Scientist: The target is a DUF3718 domain-containing protein from Pseudoalteromonas.

Target sequence: MKVLSFMFVLFLCFNADASGTVKTKIKSLWVNDLGADVVYLEPETPFQSVCNSNGSKYFIIHLDRKNMSEVYSMALAAYMSDMEVNVGGKNECSGTNEVLRYMYLKR

Starting minibinder: MSEIEERMMEKLERTLSQLKSLRLKERALRNALRFLERSIRSNPSPTYKLAYRIARSFYRSVKREIRRERRRRRRR

Colleague: Every structure and binding effect here is computed, with nothing measured.

Scientist: The first trial makes T15A in the binder's first helix and F35Y in its second. What happens?

Colleague: Predicted binding is improved, and this design becomes the incumbent, the best so far and the base for further replacements. T15 rests against target L29, Y72 and L76, which the smaller alanine only grazes. At binder position 35, tyrosine keeps the ring on target S73 and M74 and trades E70 for L105. The replacements come together, so neither can take the credit alone.

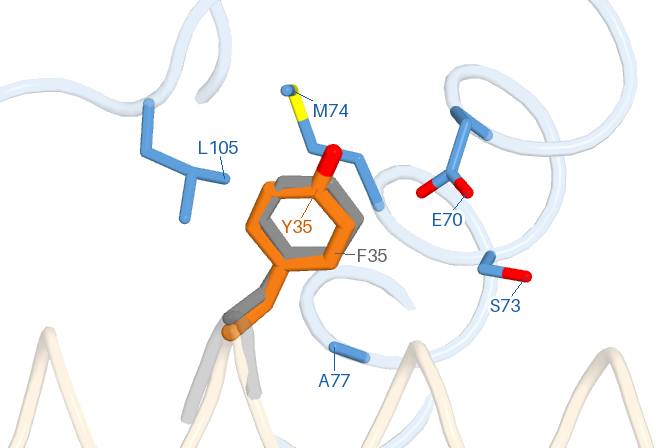
F35Y near target E70, S73, M74, A77 and L105, with the old side chain gray, the new one orange and target residues blue. Each close-up shows one of several predicted models, with close polar atoms joined by dashes; the text counts only contacts that most of the models share.

Scientist: What about A32F, in the second helix?

Colleague: It is predicted to strengthen binding and is carried forward. Alanine hardly reaches target S73, L76 and A77, whereas phenylalanine lies against them and M80, probably covering a largely nonpolar patch of the target helix. Binder R38 also gains a salt bridge to target E70, and binder T47 and Y48 meet target S81 and A77, respectively. In exchange, binder Q18 loses its packing with target V31, as do binder L19 and A28 with target Y72.

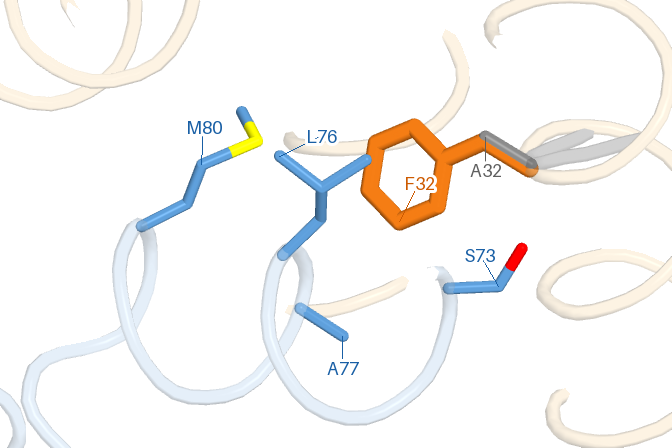
A32F beside target S73, L76, A77 and M80, with the old binder laid onto the new pose.

Scientist: And L19S, in the loop after the first helix?

Colleague: The design is far less likely to bind, by the model, so the incumbent stays. L19 sits against target V31, and a small polar serine presumably cannot replace that hydrophobic contact. The variant has no reliable placement to confirm this.

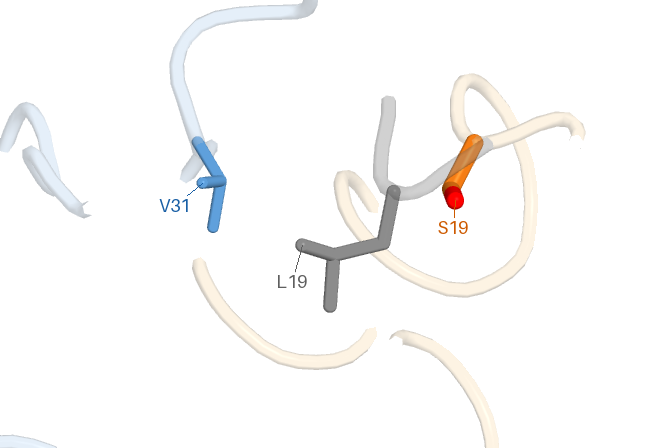
L19S near target V31, with the variant laid onto the earlier pose.

Scientist: Suppose L19S comes with N31D, in the second helix?

Colleague: Predicted binding is again sharply reduced, and the binder's position is uncertain. Binder N31 only brushes target S69 and S73, and an aspartate there apparently does not make up for removing the leucine from target V31.

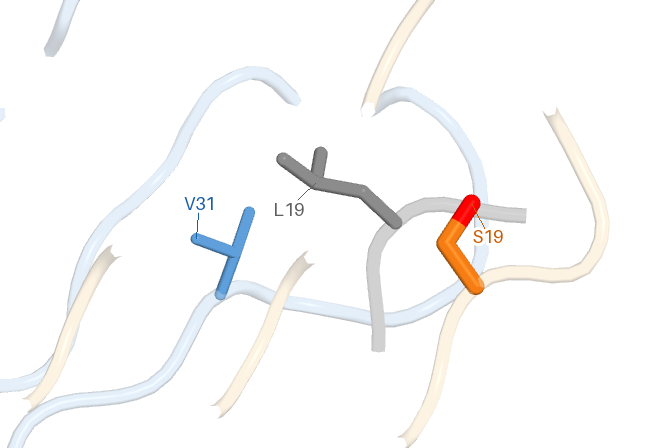
L19S and target V31, with this variant superimposed on the earlier pose.

Scientist: What does F32L do?

Colleague: It leaves predicted binding about the same, and F32 is kept. Leucine holds target L76 and A77 but gives up S73 and M80, while binder M8, Y35 and Y48 pick up target S81, A77 and L105, respectively. A sizeable hydrophobic side chain seems to be enough here, even without a ring.

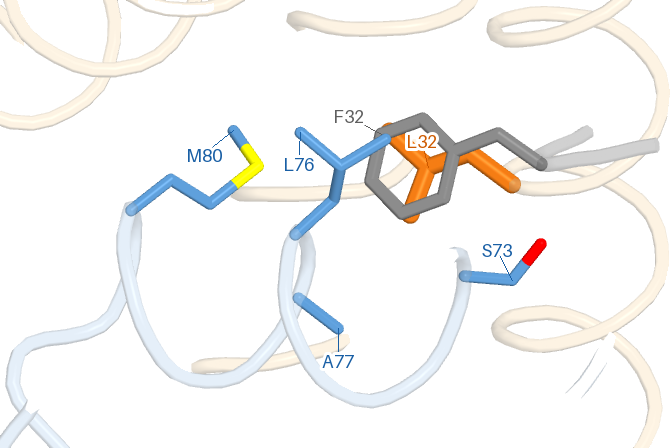
F32L with target S73, L76, A77 and M80.

Scientist: How do K11N, L19M and I54P fare together?

Colleague: They are expected to hurt badly, and no dependable complex emerges. In the binder's first helix, K11 lies along target Y79 and M80, hydrogen bonds to the Y79 backbone and forms a salt bridge with D82. Asparagine has neither its reach nor its charge. I54 also contacts target M80, and proline could distort the third helix there, while L19M alters the contact with target V31. Any of these could contribute.

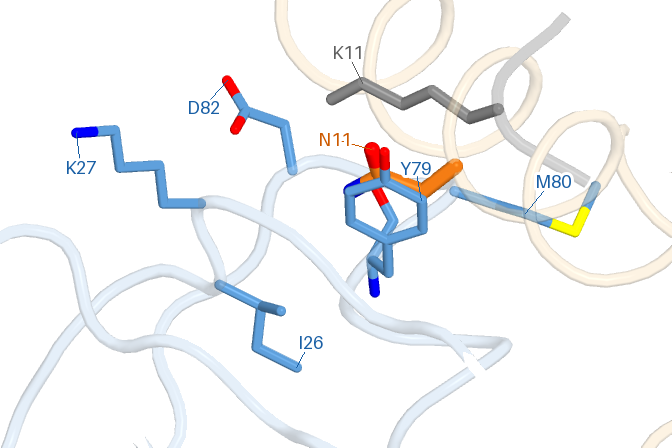
K11N near target Y79, M80 and D82, with the variant laid onto the earlier pose.

Scientist: What about L12F, L24A and A51Y, one in each helix?

Colleague: The modelled interface deteriorates severely, leaving no trustworthy pose. Binder L12 and A51 both sit against target M80, so large rings may overcrowd that spot. Binder L24 only skims target D37, though its replacement cannot be ruled out as a cause.

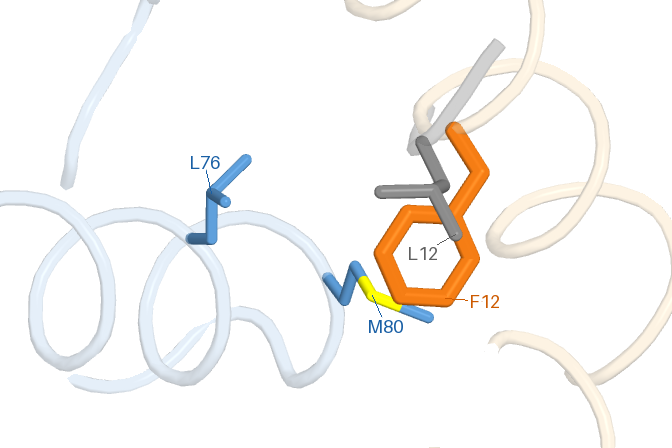
L12F near target L76 and M80, with the variant laid onto the earlier pose.

Scientist: And E6L with F32L and Y35F?

Colleague: Predicted binding is essentially unchanged, so the incumbent stands. Position 6, in the binder's first helix, has no lasting target contact either way. L32 again keeps target L76 and A77, and F35 holds target S73 and M74 while exchanging E70 for A77. The tyrosine hydroxyl looks dispensable in this setting.

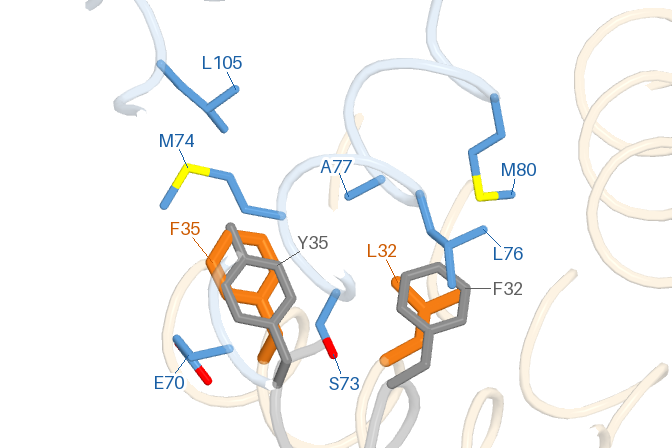
Y35F and F32L among target E70, S73, M74, L76, A77 and M80.

Scientist: What comes of I66V, in the third helix?

Colleague: It is expected neither to help nor to hurt, and is not adopted. Neither side chain steadily touches the target, which probably explains why trimming a methyl group matters so little.

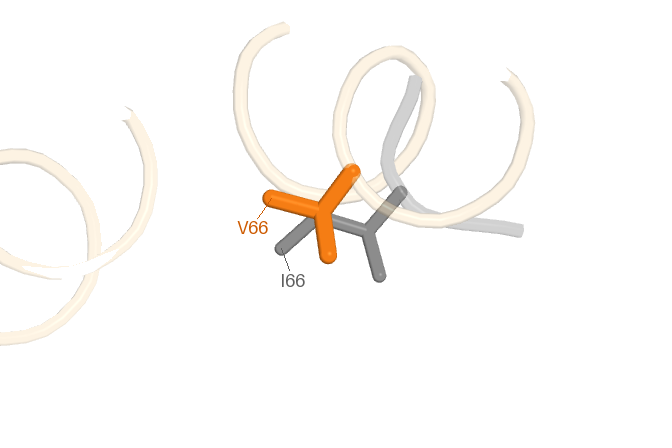
I66V, with no target residue close enough to draw.

Scientist: What does N31D do by itself?

Colleague: Predicted binding stays roughly level, and the incumbent remains. Aspartate, like asparagine, only grazes target S69 and S73. This fits L19S being the damaging member of the earlier pair.

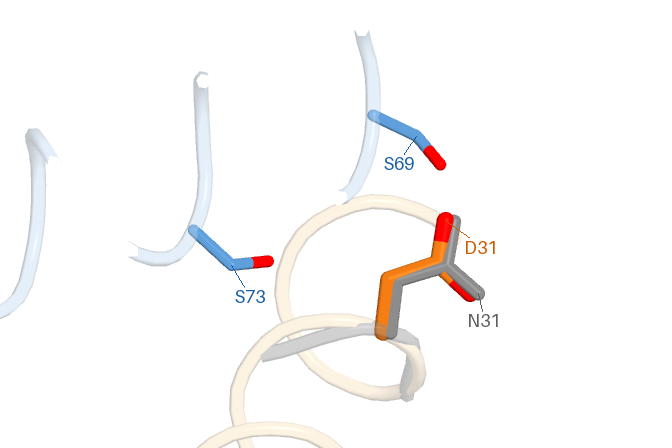
N31D beside target S69 and S73.

Scientist: How about F32H, K49I and R56E?

Colleague: That combination is predicted to weaken binding greatly, and the binder cannot be placed with confidence. K49 and R56, in its third helix, have no regular target contact, so suspicion falls on putting polar histidine against target L76, A77 and M80. The other replacements do reduce the binder's positive charge, however, and could matter indirectly.

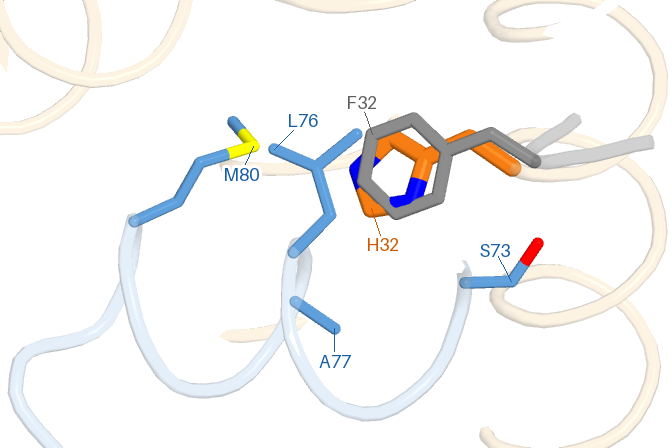
F32H with target S73, L76, A77 and M80.

Scientist: And N31D, F32A and Y35F, all in the second helix?

Colleague: Predicted binding is reduced. A32 only brushes target S73 and A77, and the binder shifts. Its D31 ends up near the like charge of target E70, and its R38 loses the salt bridge to that glutamate. F35 keeps target S73 and M74, with L105 in place of E70. Binder L19 and A28 regain target Y72, apparently without compensating. Since N31D and Y35F are tolerated in other trials, lost bulk at position 32 is the likeliest cause.

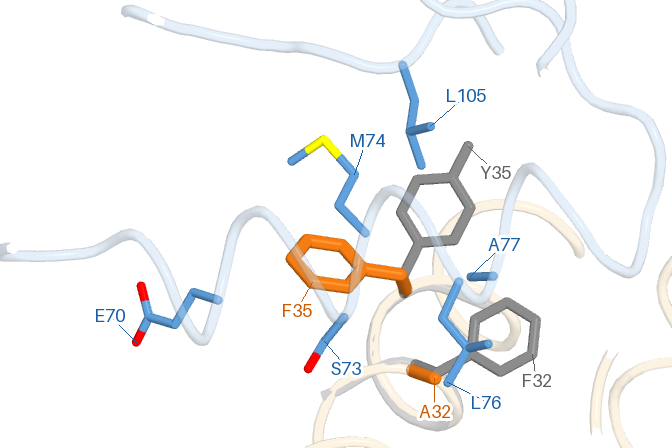
Y35F and F32A near target E70, S73, M74, L76 and A77, with the old binder laid onto the new pose.

Scientist: What if Y35F is paired with L36A, next door?

Colleague: By the model, the design is much less likely to bind, and it finds no convincing pose. Y35F is tolerated elsewhere, which points to L36A. Yet L36 makes only glancing contact with target A77, so the contacts do not explain the drop. Perhaps the leucine supports the binder's own fold.

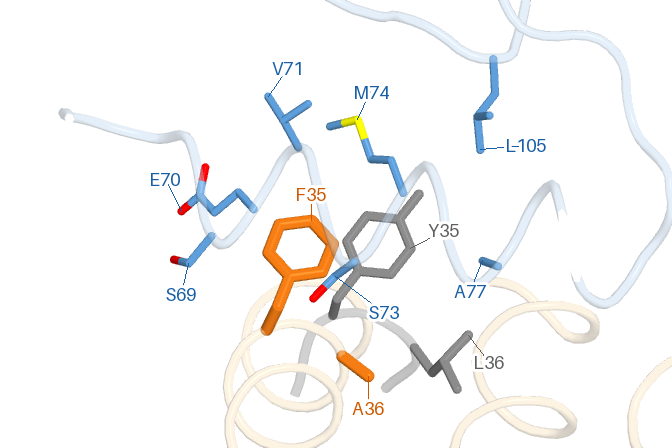
Y35F and L36A near target E70, S73, M74, A77 and L105.

Scientist: What happens with Q18M and Y35I?

Colleague: Predicted binding falls steeply, and the arrangement of the complex is uncertain. In the binder's loop, Q18 leans on target W30, while Y35 covers target E70, S73 and M74. Isoleucine branches close to the backbone and may cover that surface poorly compared with a flat ring, but its effect cannot be separated from that of Q18M.

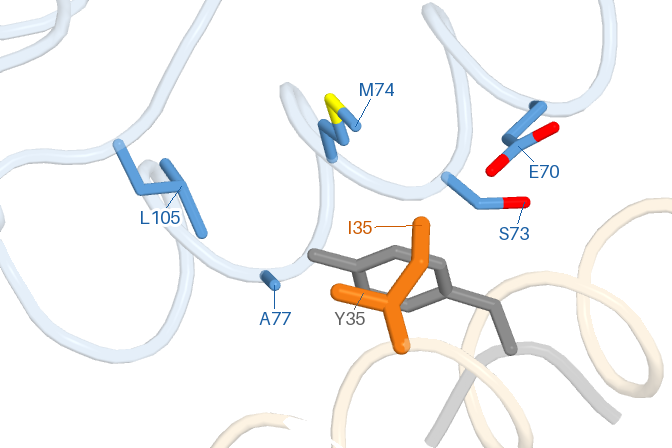
Y35I with target E70, S73, M74, A77 and L105.

Scientist: And T47I, in the third helix?

Colleague: It makes little difference to predicted binding and is not retained. Threonine rests on target S81, which isoleucine scarcely touches, and binder K20 gains a contact with target D33. Close packing on S81 appears optional.

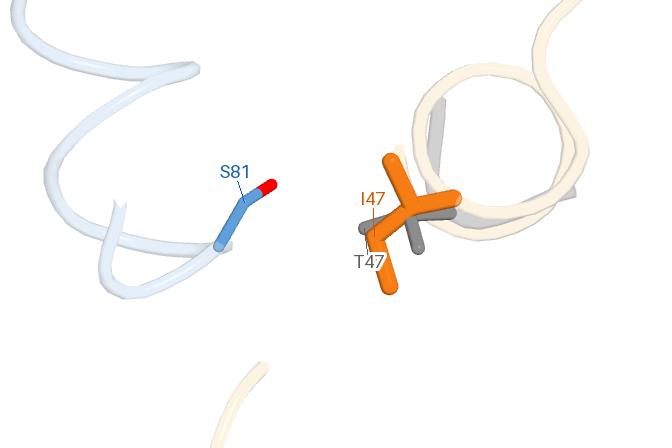
T47I beside target S81.

Scientist: How does the design respond to Q18R, Y35F and T47S?

Colleague: The model finds it about as likely to bind as the incumbent, which stays. R18 still leans on target W30, and F35 keeps target E70, S73 and M74. S47 loosens the contact with target S81, again at no evident cost.

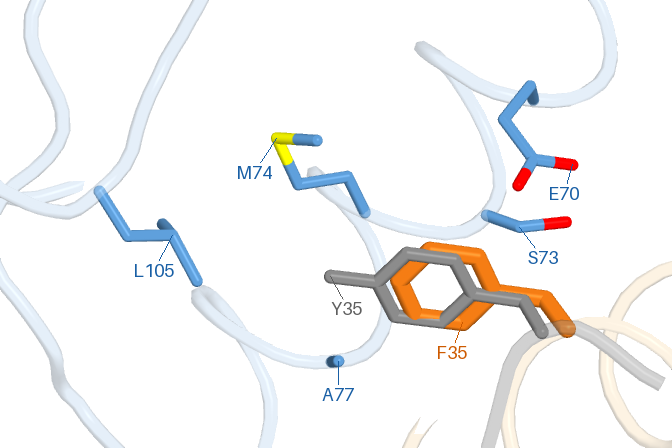
Y35F with target E70, S73, M74, A77 and L105.

Scientist: What about L19S and N31D together with A28I, in the second helix?

Colleague: The modelled interface improves, and this becomes the incumbent. A28 hardly reaches target Y72, but isoleucine settles against both Y72 and V31. S19 gives up the leucine's contact with target V31 and hydrogen bonds to target D33, while binder D31 turns a glancing contact with target S69 into a hydrogen bond. Binder A15 gains a backbone hydrogen bond with target V31 and binder L24 meets target D37, though binder A51 leaves target M80.

This variant differs from the poorly faring L19S and N31D pair only by A28I, so that replacement makes the difference in this background. It probably takes over the hydrophobic contact with target V31, freeing the loop for polar interactions.

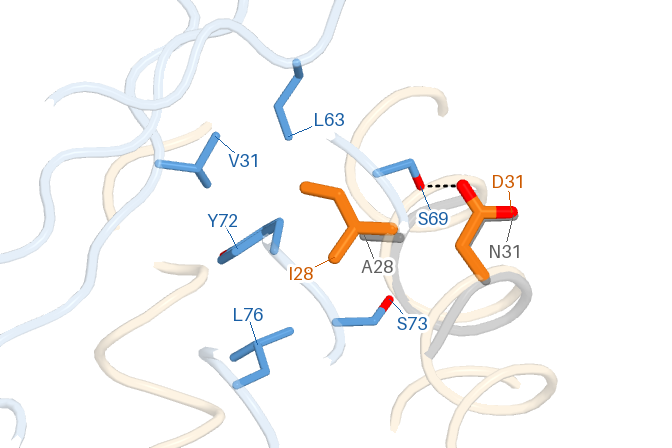
A28I and N31D among target V31, L63, S69, Y72, S73 and L76.

Scientist: Which design is best overall?

Colleague: That one, carrying T15A, L19S, A28I, N31D, A32F and F35Y. Its predicted binding is greatly improved over the start, and its interface is modelled with confidence.

Final sequence: MSEIEERMMEKLERALSQSKSLRLKERILRDFLRYLERSIRSNPSPTYKLAYRIARSFYRSVKREIRRERRRRRRR

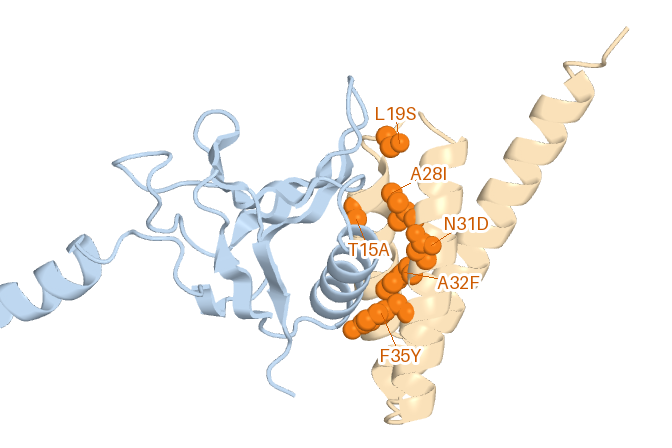
The whole final complex, with the target pale blue, the binder pale orange and side chains that differ from the start as orange spheres.

Scientist: So what does this target want from a binder?

Colleague: The predictions favor hydrophobic cover for the target's helical face from Y72 to M80. On the binder, that means phenylalanine or leucine at 32, an aromatic ring at 35, and M8, L12 and I54 around target M80. Target V31 also seems to need a hydrophobic partner, either binder L19 or I28. Around this core, the favored design pairs binder K11, R27 and R38 with target D82, D37 and E70, respectively, and hydrogen bonds its loop to target D33. Binder positions 6, 47 and 66 tolerate the replacements tried.

The predictions argue against removing L19 with nothing else to cover target V31. Less certainly, because those replacements come in groups, they disfavor a small or polar residue at binder position 32, isoleucine at 35, alanine at 36, large rings at 12 and 51, proline at 54 and the loss of K11.